Editing a minibinder against an MGMT family protein

We begin with a 64-residue minibinder that lays two helices against its target, an MGMT family protein from Thermoprotei.

Target sequence: MARRSIGAEAIEEAVYILLMLIPLGRVTTYSSLARTLGISPRTVGRILSRNRNIVVIPCHRVVMRDGRIGGYTPGGVGIKKRLLELEGVRFRGDRVDPGCVIDIAEMLGVGRRSRAPNI

Starting binder: PSRTIRRLAKILRYFLKNGIDGTLYHRMRTAMIIVMLNEGEDPEELEFLIFNDEDDDDFDDYYQ

Here is the predicted structure of the unmutated complex.
């Protein structure tokens, strides 16, 4: 077992804190969380799978960029979808309605592209 | 400072700008300090990083 650095542990906690900004009835994406912190979406997925406080930290409110809900380590995809529906998240088929998706990196103003060169 | 530290600073700025100044703010602030210490940065620079309005790190984002 490689020891996780204290920095990696701090970044994991930062992800959990960011999730607490996502309100009932809304979701964010693995990719936007990754962009917010400058880490990979795969790393975000691993961090979420380690969540031991599933009531306090709403890792079920994270979906894939294309709206598919992905995995939910504590209870599986079926429970995740049902939980989201009970919270008021709308679905178009098997995908979350884009109107329910918050791009958290954009919300926070992080990782903005440079303006088009016109000066 | 690293890309990660600059992003944490922007997150904290957003928190303050939007009235998130209690427990979540202080926990995120502690996370930033820990990352700074782990990377050999000086935590006395934290306030400077939070309140400066510098451009983002604009790497290619074709895998985002």
């Amino acid at each position: 077992m490689a020891r996780r650095s204290i920095g990696a542990e701090a970044i994991e906690e930062a992800v959990y804190i960011l999730l607490m900004l996502i309100p009932l009835g809304r979701v964010t994406t693995y990719s936007s969380l990754a962009r917010t912190l400058g880490i990979s979406p795969r790393t975000v997925g691993r961090i979420l799978s380690r969540n031991r406080n599933i009531v306090v930290i709403p890792c079920h409110r994270v979906v894939m960029r294309d709206g598919r809900i992905g995995g939910y380590t504590p209870g599986g995809v079926g429970i995740k979808k049902r939980l989201l529906e009970l919270e008021g998240v709308r679905f178009r088929g098997d995908r979350v309605d884009p109107g329910c998706v918050i791009d958290i990196a954009e919300m926070l103003g992080v990782g903005r592209r440079s303006r088009a060169p016109n000066i | 400072p690293s890309r990660t530290i600059r992003r944490l600073a922007k997150i904290l700025r957003y928190f303050l700008k939007n009235g998130i100044d209690g427990t979540l703010y202080h926990r995120m602030r502690t996370a930033m300090i820990i990352v700074m210490l782990n990377e050999g940065e000086d935590p006395e620079e934290l306030e400077f990083l939070i309140f400066n309005d510098e451009d983002d790190d604009d790497f290619d984002d074709y895998y985002q």

The binder's first helix covers a largely hydrophobic surface that includes target L18, L37, L108 and V110. Its second runs along the target helix bearing A10, A14 and I17, where binder R27 forms a salt bridge with target E13. Every structure and every effect on binding here is computed, not measured. Each step edits the incumbent, our best design so far, and its edits carry forward only if it takes over that role.

Step 1. With R to Y at position 27 and Q to H at 64, the target is predicted to be engaged worse than by the incumbent. On the second helix, Y27 still lies against target I17 but cannot form a salt bridge with E13. Position 64, at the tail's end, makes no lasting contact either way, so the lost charge pair is the likelier cause.

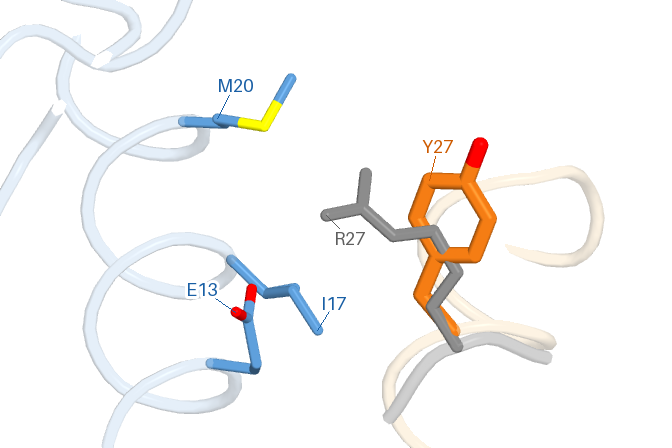
R to Y at binder position 27 near target E13, I17 and M20, with the old side chain gray, the new one orange and target residues blue. Each close-up shows one of several predicted models, with close polar atoms joined by dashes; the text counts only contacts that most of the models share.

Step 2. In this model, Y to Q at position 14, A to S at 31 and D to M at 58 appear to leave binding about the same. On the first helix, Q14 trades target M107 for G109 and V110 while keeping L108. The small S31 stays against target A10 and adds a hydrogen bond to its backbone, while M58 loses a glancing tail contact. Gains and losses may cancel.

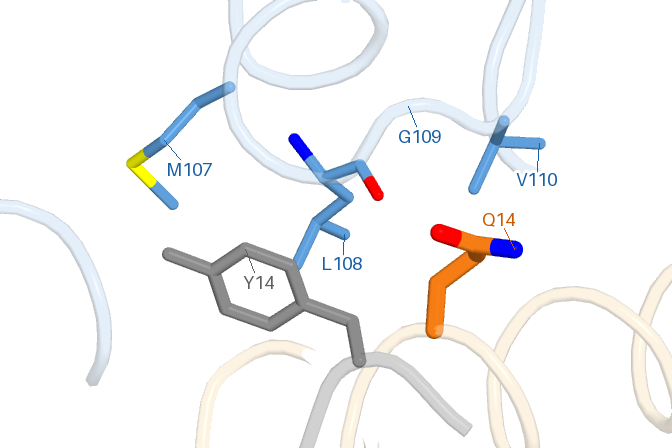
Y to Q at binder position 14, with target M107, L108, G109 and V110.

Step 3. We look next at I to M at position 11 and A to F at 31, and the predicted call is much weaker binding. No reliable pose emerges, so we have no new contacts to read. Binder I11 had rested on target L18 and T36, and binder A31 on target A10. A ring may not fit where a methyl group sat, though either edit could be responsible.

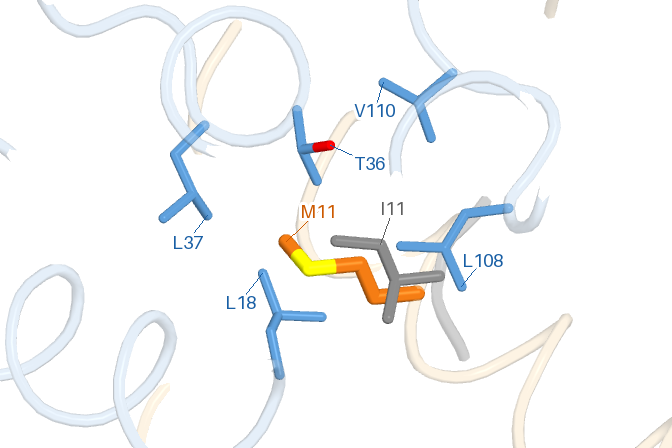
I to M at binder position 11, with target L18, T36, L37, L108 and V110.

Step 4. For I to V at position 20 and N to D at 38, computed affinity improves on the incumbent. V20, in the loop between the helices, settles against target L21, which isoleucine only grazed. D38 keeps its contacts with target I6 and G7 and adds hydrogen bonds to S5 and the G7 backbone. A carboxylate suits the start of a target helix, where backbone NH groups lack partners. Either edit may help, and both enter the new incumbent.

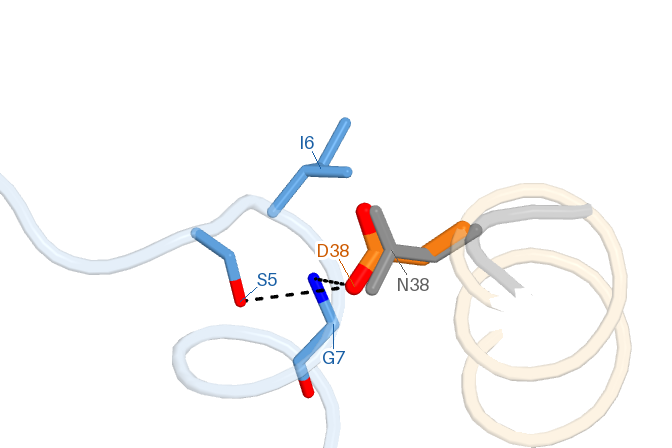
N to D at binder position 38, with target S5, I6 and G7.

Step 5. The summary for L to I at position 8 and F to D at 59 is a predicted neutral change. I8, on the first helix, touches target L37 just as leucine did. In the tail, D59 meets target G111 where the ring lay on R112. Neither original side chain seems essential.

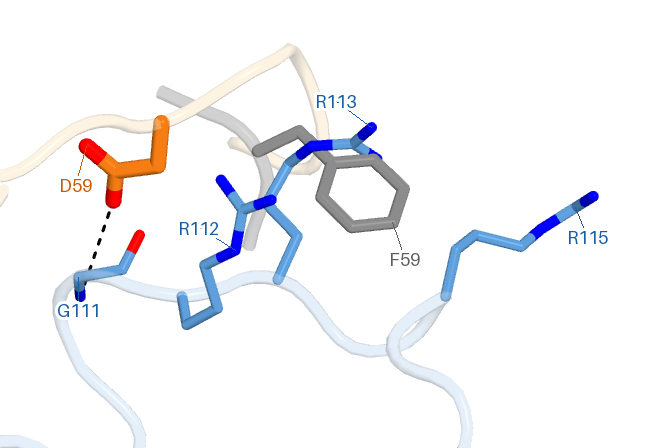
F to D at binder position 59, with target G111, R112, R113 and R115.

Step 6. If we introduce L to I at position 8 with Y to V at 63, we expect steady binding. I8 again preserves the contact with target L37. Position 63 exchanges packing on target R115 for a backbone hydrogen bond to R65, suggesting a tail that can rearrange at little cost.

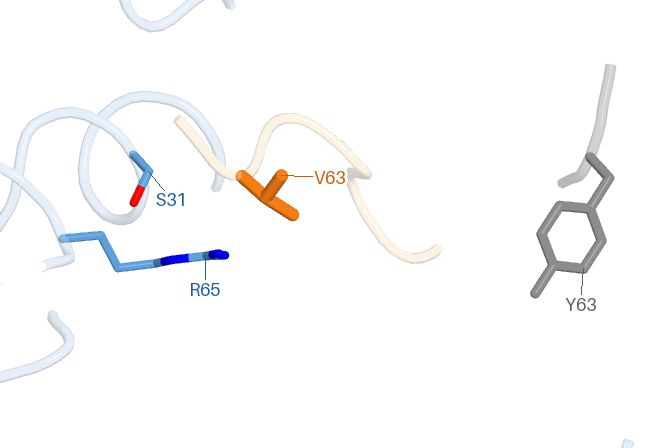
Y to V at binder position 63, with target S31 and R65 and the old binder laid onto the new pose.

Step 7. With L to V at position 46, D to E at 53 and F to Y at 59, modelled engagement roughly matches the incumbent's. Position 46, in the third helix, and position 53, in the loop beyond, have no stable hold on the target. Y59 shifts from target R112 to S114 without evident benefit.

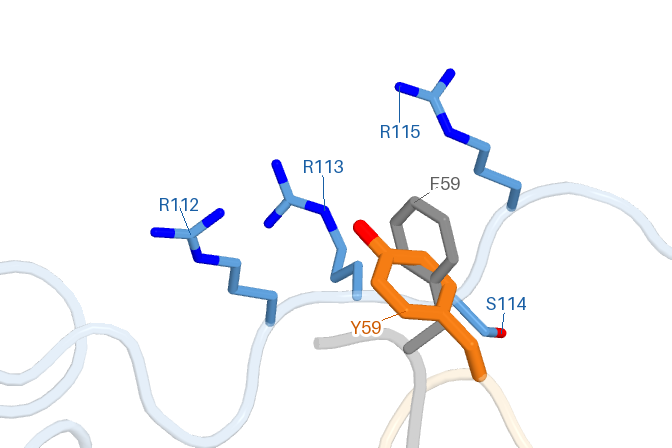
F to Y at binder position 59, with target R112, R113, S114 and R115.

Step 8. In this model, I to Y at position 11 and D to T at 61 appear to leave the binder worse at binding. Tail position 61 stays out of contact. Y11 reaches further, adding target L108, V110 and a hydrogen bond to the T36 backbone. Yet binder T4 and R7 lose their hydrogen bonds to the target backbone, and binder L8 leaves target L37. The ring plausibly gains its contacts by displacing the start of its own helix.

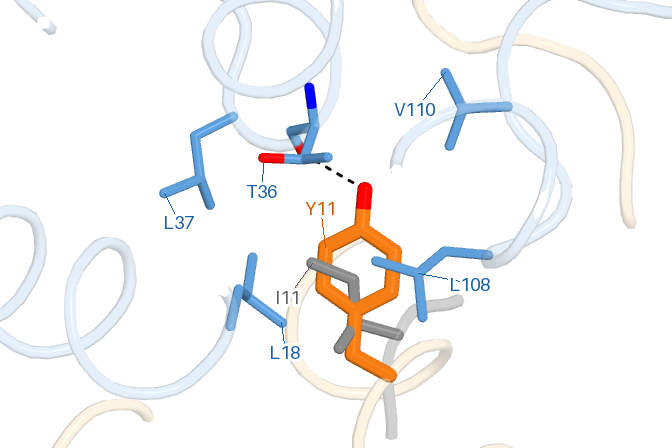
I to Y at binder position 11, with target L18, T36, L37, L108 and V110.

Step 9. Now take K to R at position 10, R to G at 27 and M to D at 28, for which the prediction is sharply reduced binding. The complex cannot be placed with confidence. Binder K10 had touched target V110, and its replacement is conservative. The others look harsher: glycine removes the partner for target E13 and tends to destabilize helices, while aspartate brings a charge where methionine covered target A14, I17 and L18.

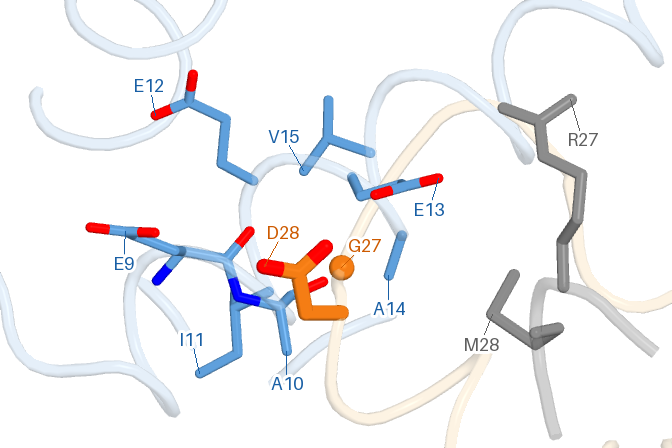
M to D at binder position 28 and R to G at 27, with the variant laid onto the earlier pose beside target residues E9 through V15.

Step 10. For T to I at position 4, Y to W at 14 and F to Y at 59, predicted affinity rises above the incumbent's. Binder I4 keeps touching target I11 and replaces a hydrogen bond to the target L37 backbone with hydrophobic packing on that residue. W14 stays on target M107 and L108 and adds a hydrogen bond to the M107 backbone. Y59 moves to target R115, but this edit was part of a neutral set in step 7, so the helix edits are likelier contributors. All three carry forward.

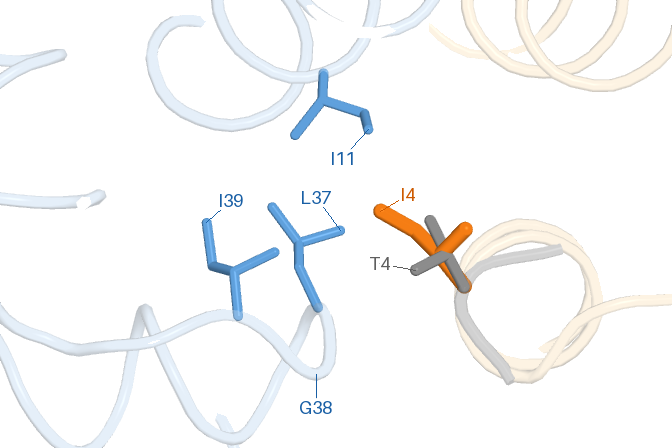
T to I at binder position 4, with target I11, L37, G38 and I39.

Step 11. Taken together, R to K at position 3, I to R at 4 and Y to F at 59 amount to a predicted setback. K3 loses a faint touch on target G38, and F59 lets go of target R115. R4 keeps target I11 but loses target L37, as do binder R7 and L8. A charged side chain seems poorly suited to this hydrophobic patch.

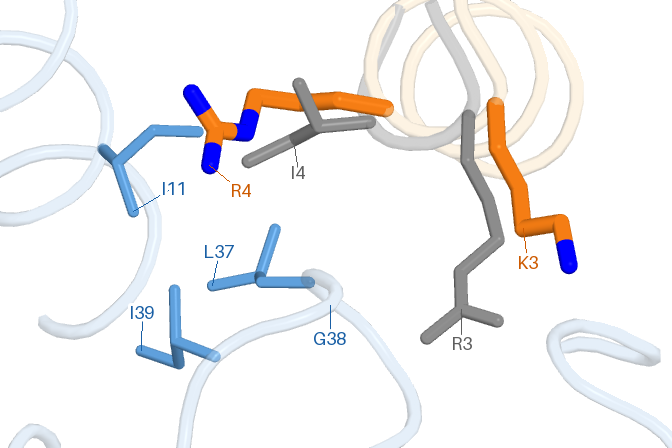
I to R at binder position 4 and R to K at 3, with target I11, L37, G38 and I39.

Step 12. If we introduce R to H at position 7 and M to Y at 28, we expect far looser binding. H7 keeps the hydrogen bond to the target R35 backbone and adds one to that of T36. Y28 retains methionine's partners and bonds to the target A14 backbone. Elsewhere binder L8, I11 and V20 lose contacts with target leucines, though I11 finds others. Burying a hydroxyl may be costly, but the contacts do not explain so large a drop.

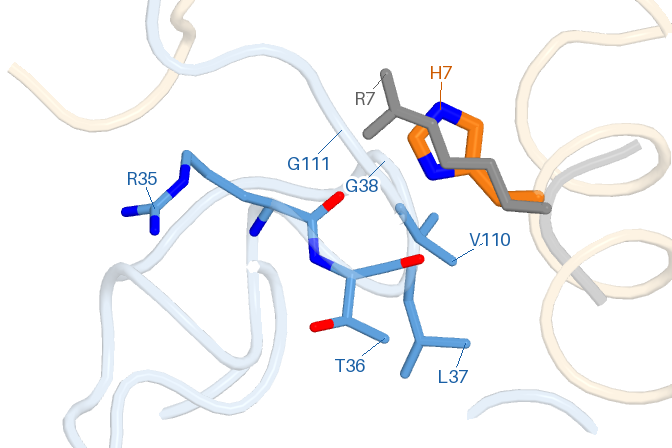
R to H at binder position 7, with target R35, T36, L37, G38, V110 and G111.

Step 13. With R to E at position 7, K to F at 10 and Y to F at 62, predicted engagement is worse than the incumbent's. E7 cannot donate arginine's hydrogen bond to the target R35 backbone and only skims the surface. F10 adds target G109 to its V110 contact, while F62 loses a slight tail contact. The pose shifts, with binder R3 taking over the bond to target R35 and binder R13 nearing the like-charged target R113. Losing R7 may have unseated the helix.

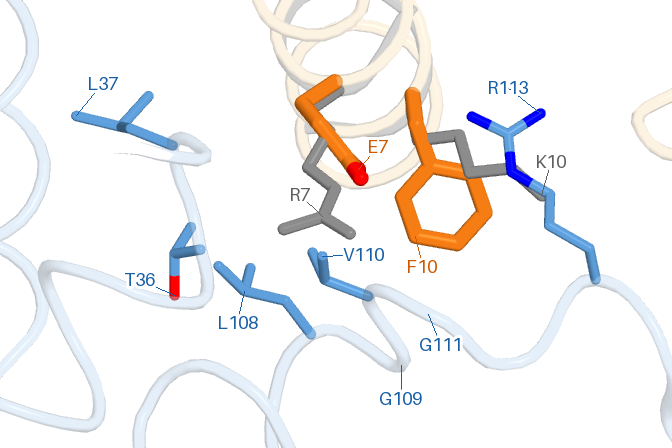
R to E at binder position 7 and K to F at 10, with target T36, L37, L108 through G111, and R113.

Step 14. In this model, F to W at position 15 and A to L at 31 appear to leave the binder far worse at binding. W15, on the first helix, keeps target I17 and L21, but binder V20 loses target L21. L31 spreads from target A10 onto E13 and A14. Crowding is a reasonable inference, and it echoes step 3, although neither step isolates position 31.

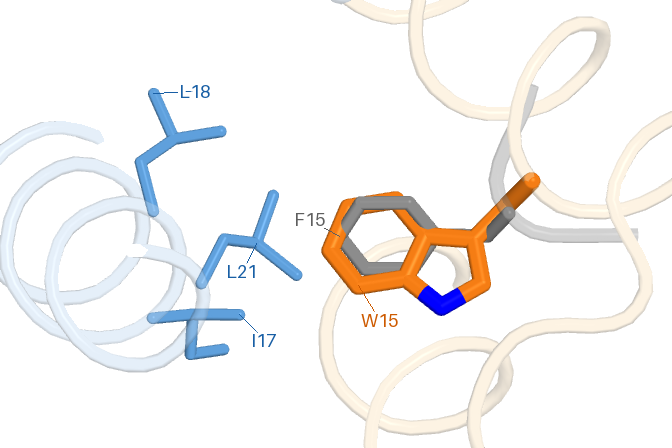
F to W at binder position 15, with target I17, L18 and L21.

Step 15. We turn to I to R at position 4, Y to G at 59 and Y to A at 63, and the predicted call is reduced binding. R4 again gives up target L37, and both shortened tail residues lose target R115. Earlier edits at those tail positions were tolerated, which points tentatively to the arginine shared with step 11.

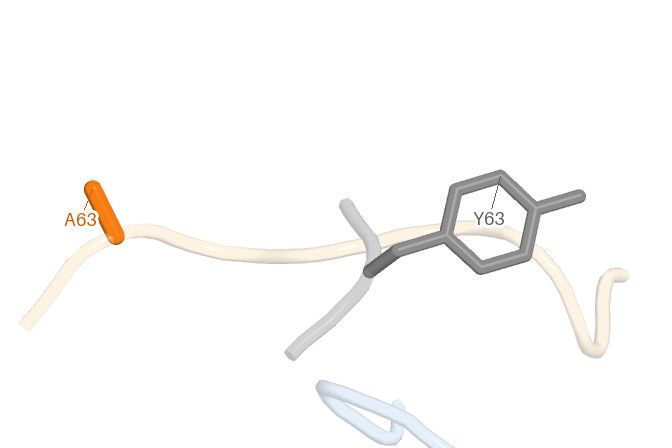
Y to A at binder position 63, with the old binder laid onto the new pose and no target residue close enough to draw.

Step 16. For M to F at position 28 and I to E at 34, computed affinity is an improvement over the incumbent. F28 covers the same target A14, I17 and L18, perhaps filling the space better without tyrosine's hydroxyl. E34, further along the second helix, keeps target I6 but releases A10. Binder R27 recovers its salt bridge with target E13, which had lapsed, while several contacts fade, including binder D38's bond to target S5. We cannot divide the credit, and both edits carry forward.

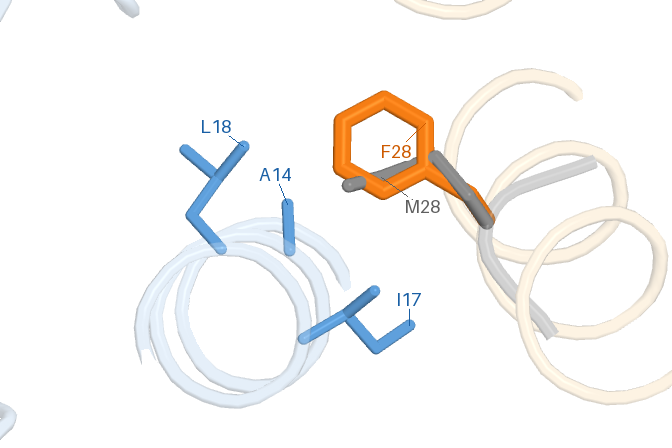
M to F at binder position 28, with target A14, I17 and L18.

Step 17. The summary for I to T at position 11, K to R at 17 and E to L at 41 is a predicted setback. The smaller, more polar T11 keeps target L108 but loses T36. Binder positions 17 and 41 have no persistent target contact before or after, so threonine is the visible suspect, though indirect effects are possible.

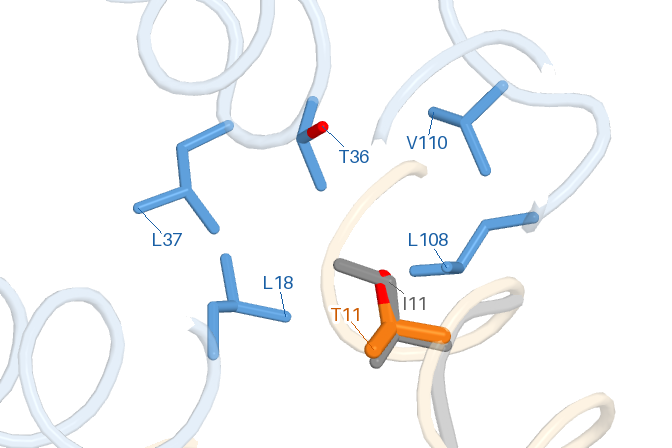
I to T at binder position 11, with target L18, T36, L37, L108 and V110.

Step 18. If we introduce L to M at position 8 and I to T at 11, we expect binding to hold about steady. M8 only brushes target A14 and L37, as leucine does in the incumbent. T11 again loses target T36, so that loss alone does not account for step 17. Methionine may compensate, or the other edits there may have mattered.

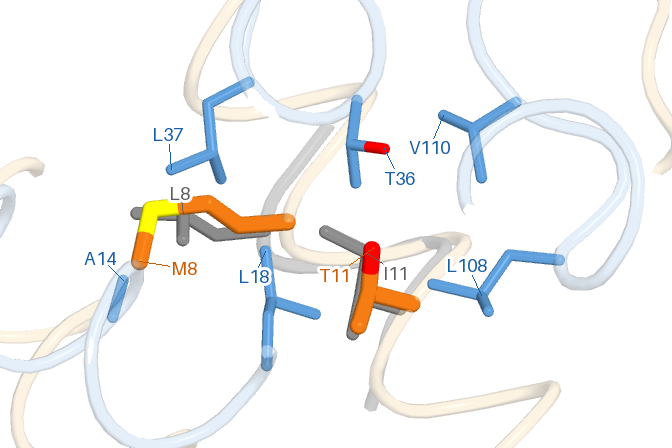
I to T at binder position 11 and L to M at 8, with target A14, L18, T36, L37, L108 and V110.

Step 19. With L to I at position 37 and L to Y at 49, the target is predicted to be engaged about as well as by the incumbent. These binder positions, in the second and third helices, make no sustained target contact in either form, which fits the result.

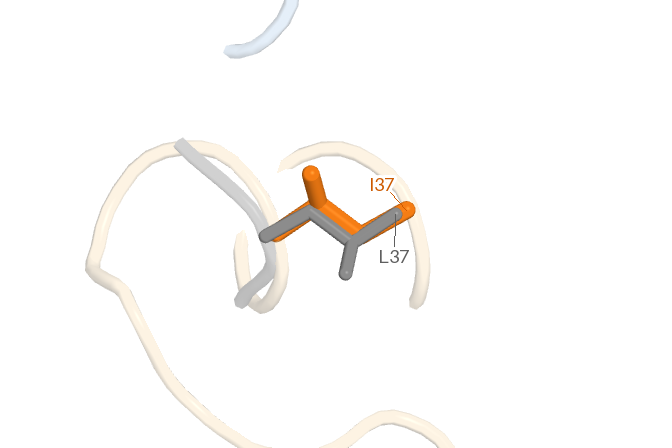
L to I at binder position 37, with no target residue close enough to draw.

Our best design is the one from step 16, which also carries the edits of steps 4 and 10. It is predicted to bind far better than the start, with a confidently modelled interface.

Final binder: PSRIIRRLAKILRWFLKNGVDGTLYHRFRTAMIEVMLDEGEDPEELEFLIFNDEDDDDYDDYYQ

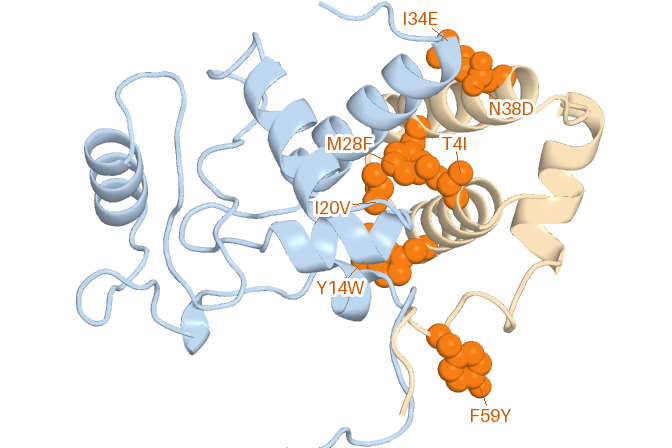
The whole final complex, with the target pale blue, the binder pale orange and side chains that differ from the start as orange spheres.

So what does this target want? Remembering that the edits came in groups, the predictions favor a hydrophobic face with polar anchors at its edges. On the binder's first helix, that means I4 against target I11 and L37, R7 bonding to the target R35 backbone, a modest side chain such as isoleucine at 11, W14 on target M107 and L108, and F15 on target I17 and L21. V20 follows in the loop. On the second helix, they favor L24 and F28 around target I17, R27 opposite target E13, a small residue at 31, and E34 and D38 near target I6 and G7.

The predictions discourage arginine at binder position 4, replacing R7 or R27, a polar group at 28, and extra bulk at 11, 15 or 31. Position 8 and the tail look more forgiving. Above all, they favor side chains that fit without dislodging their neighbors, since added contacts often accompany weaker modelled binding.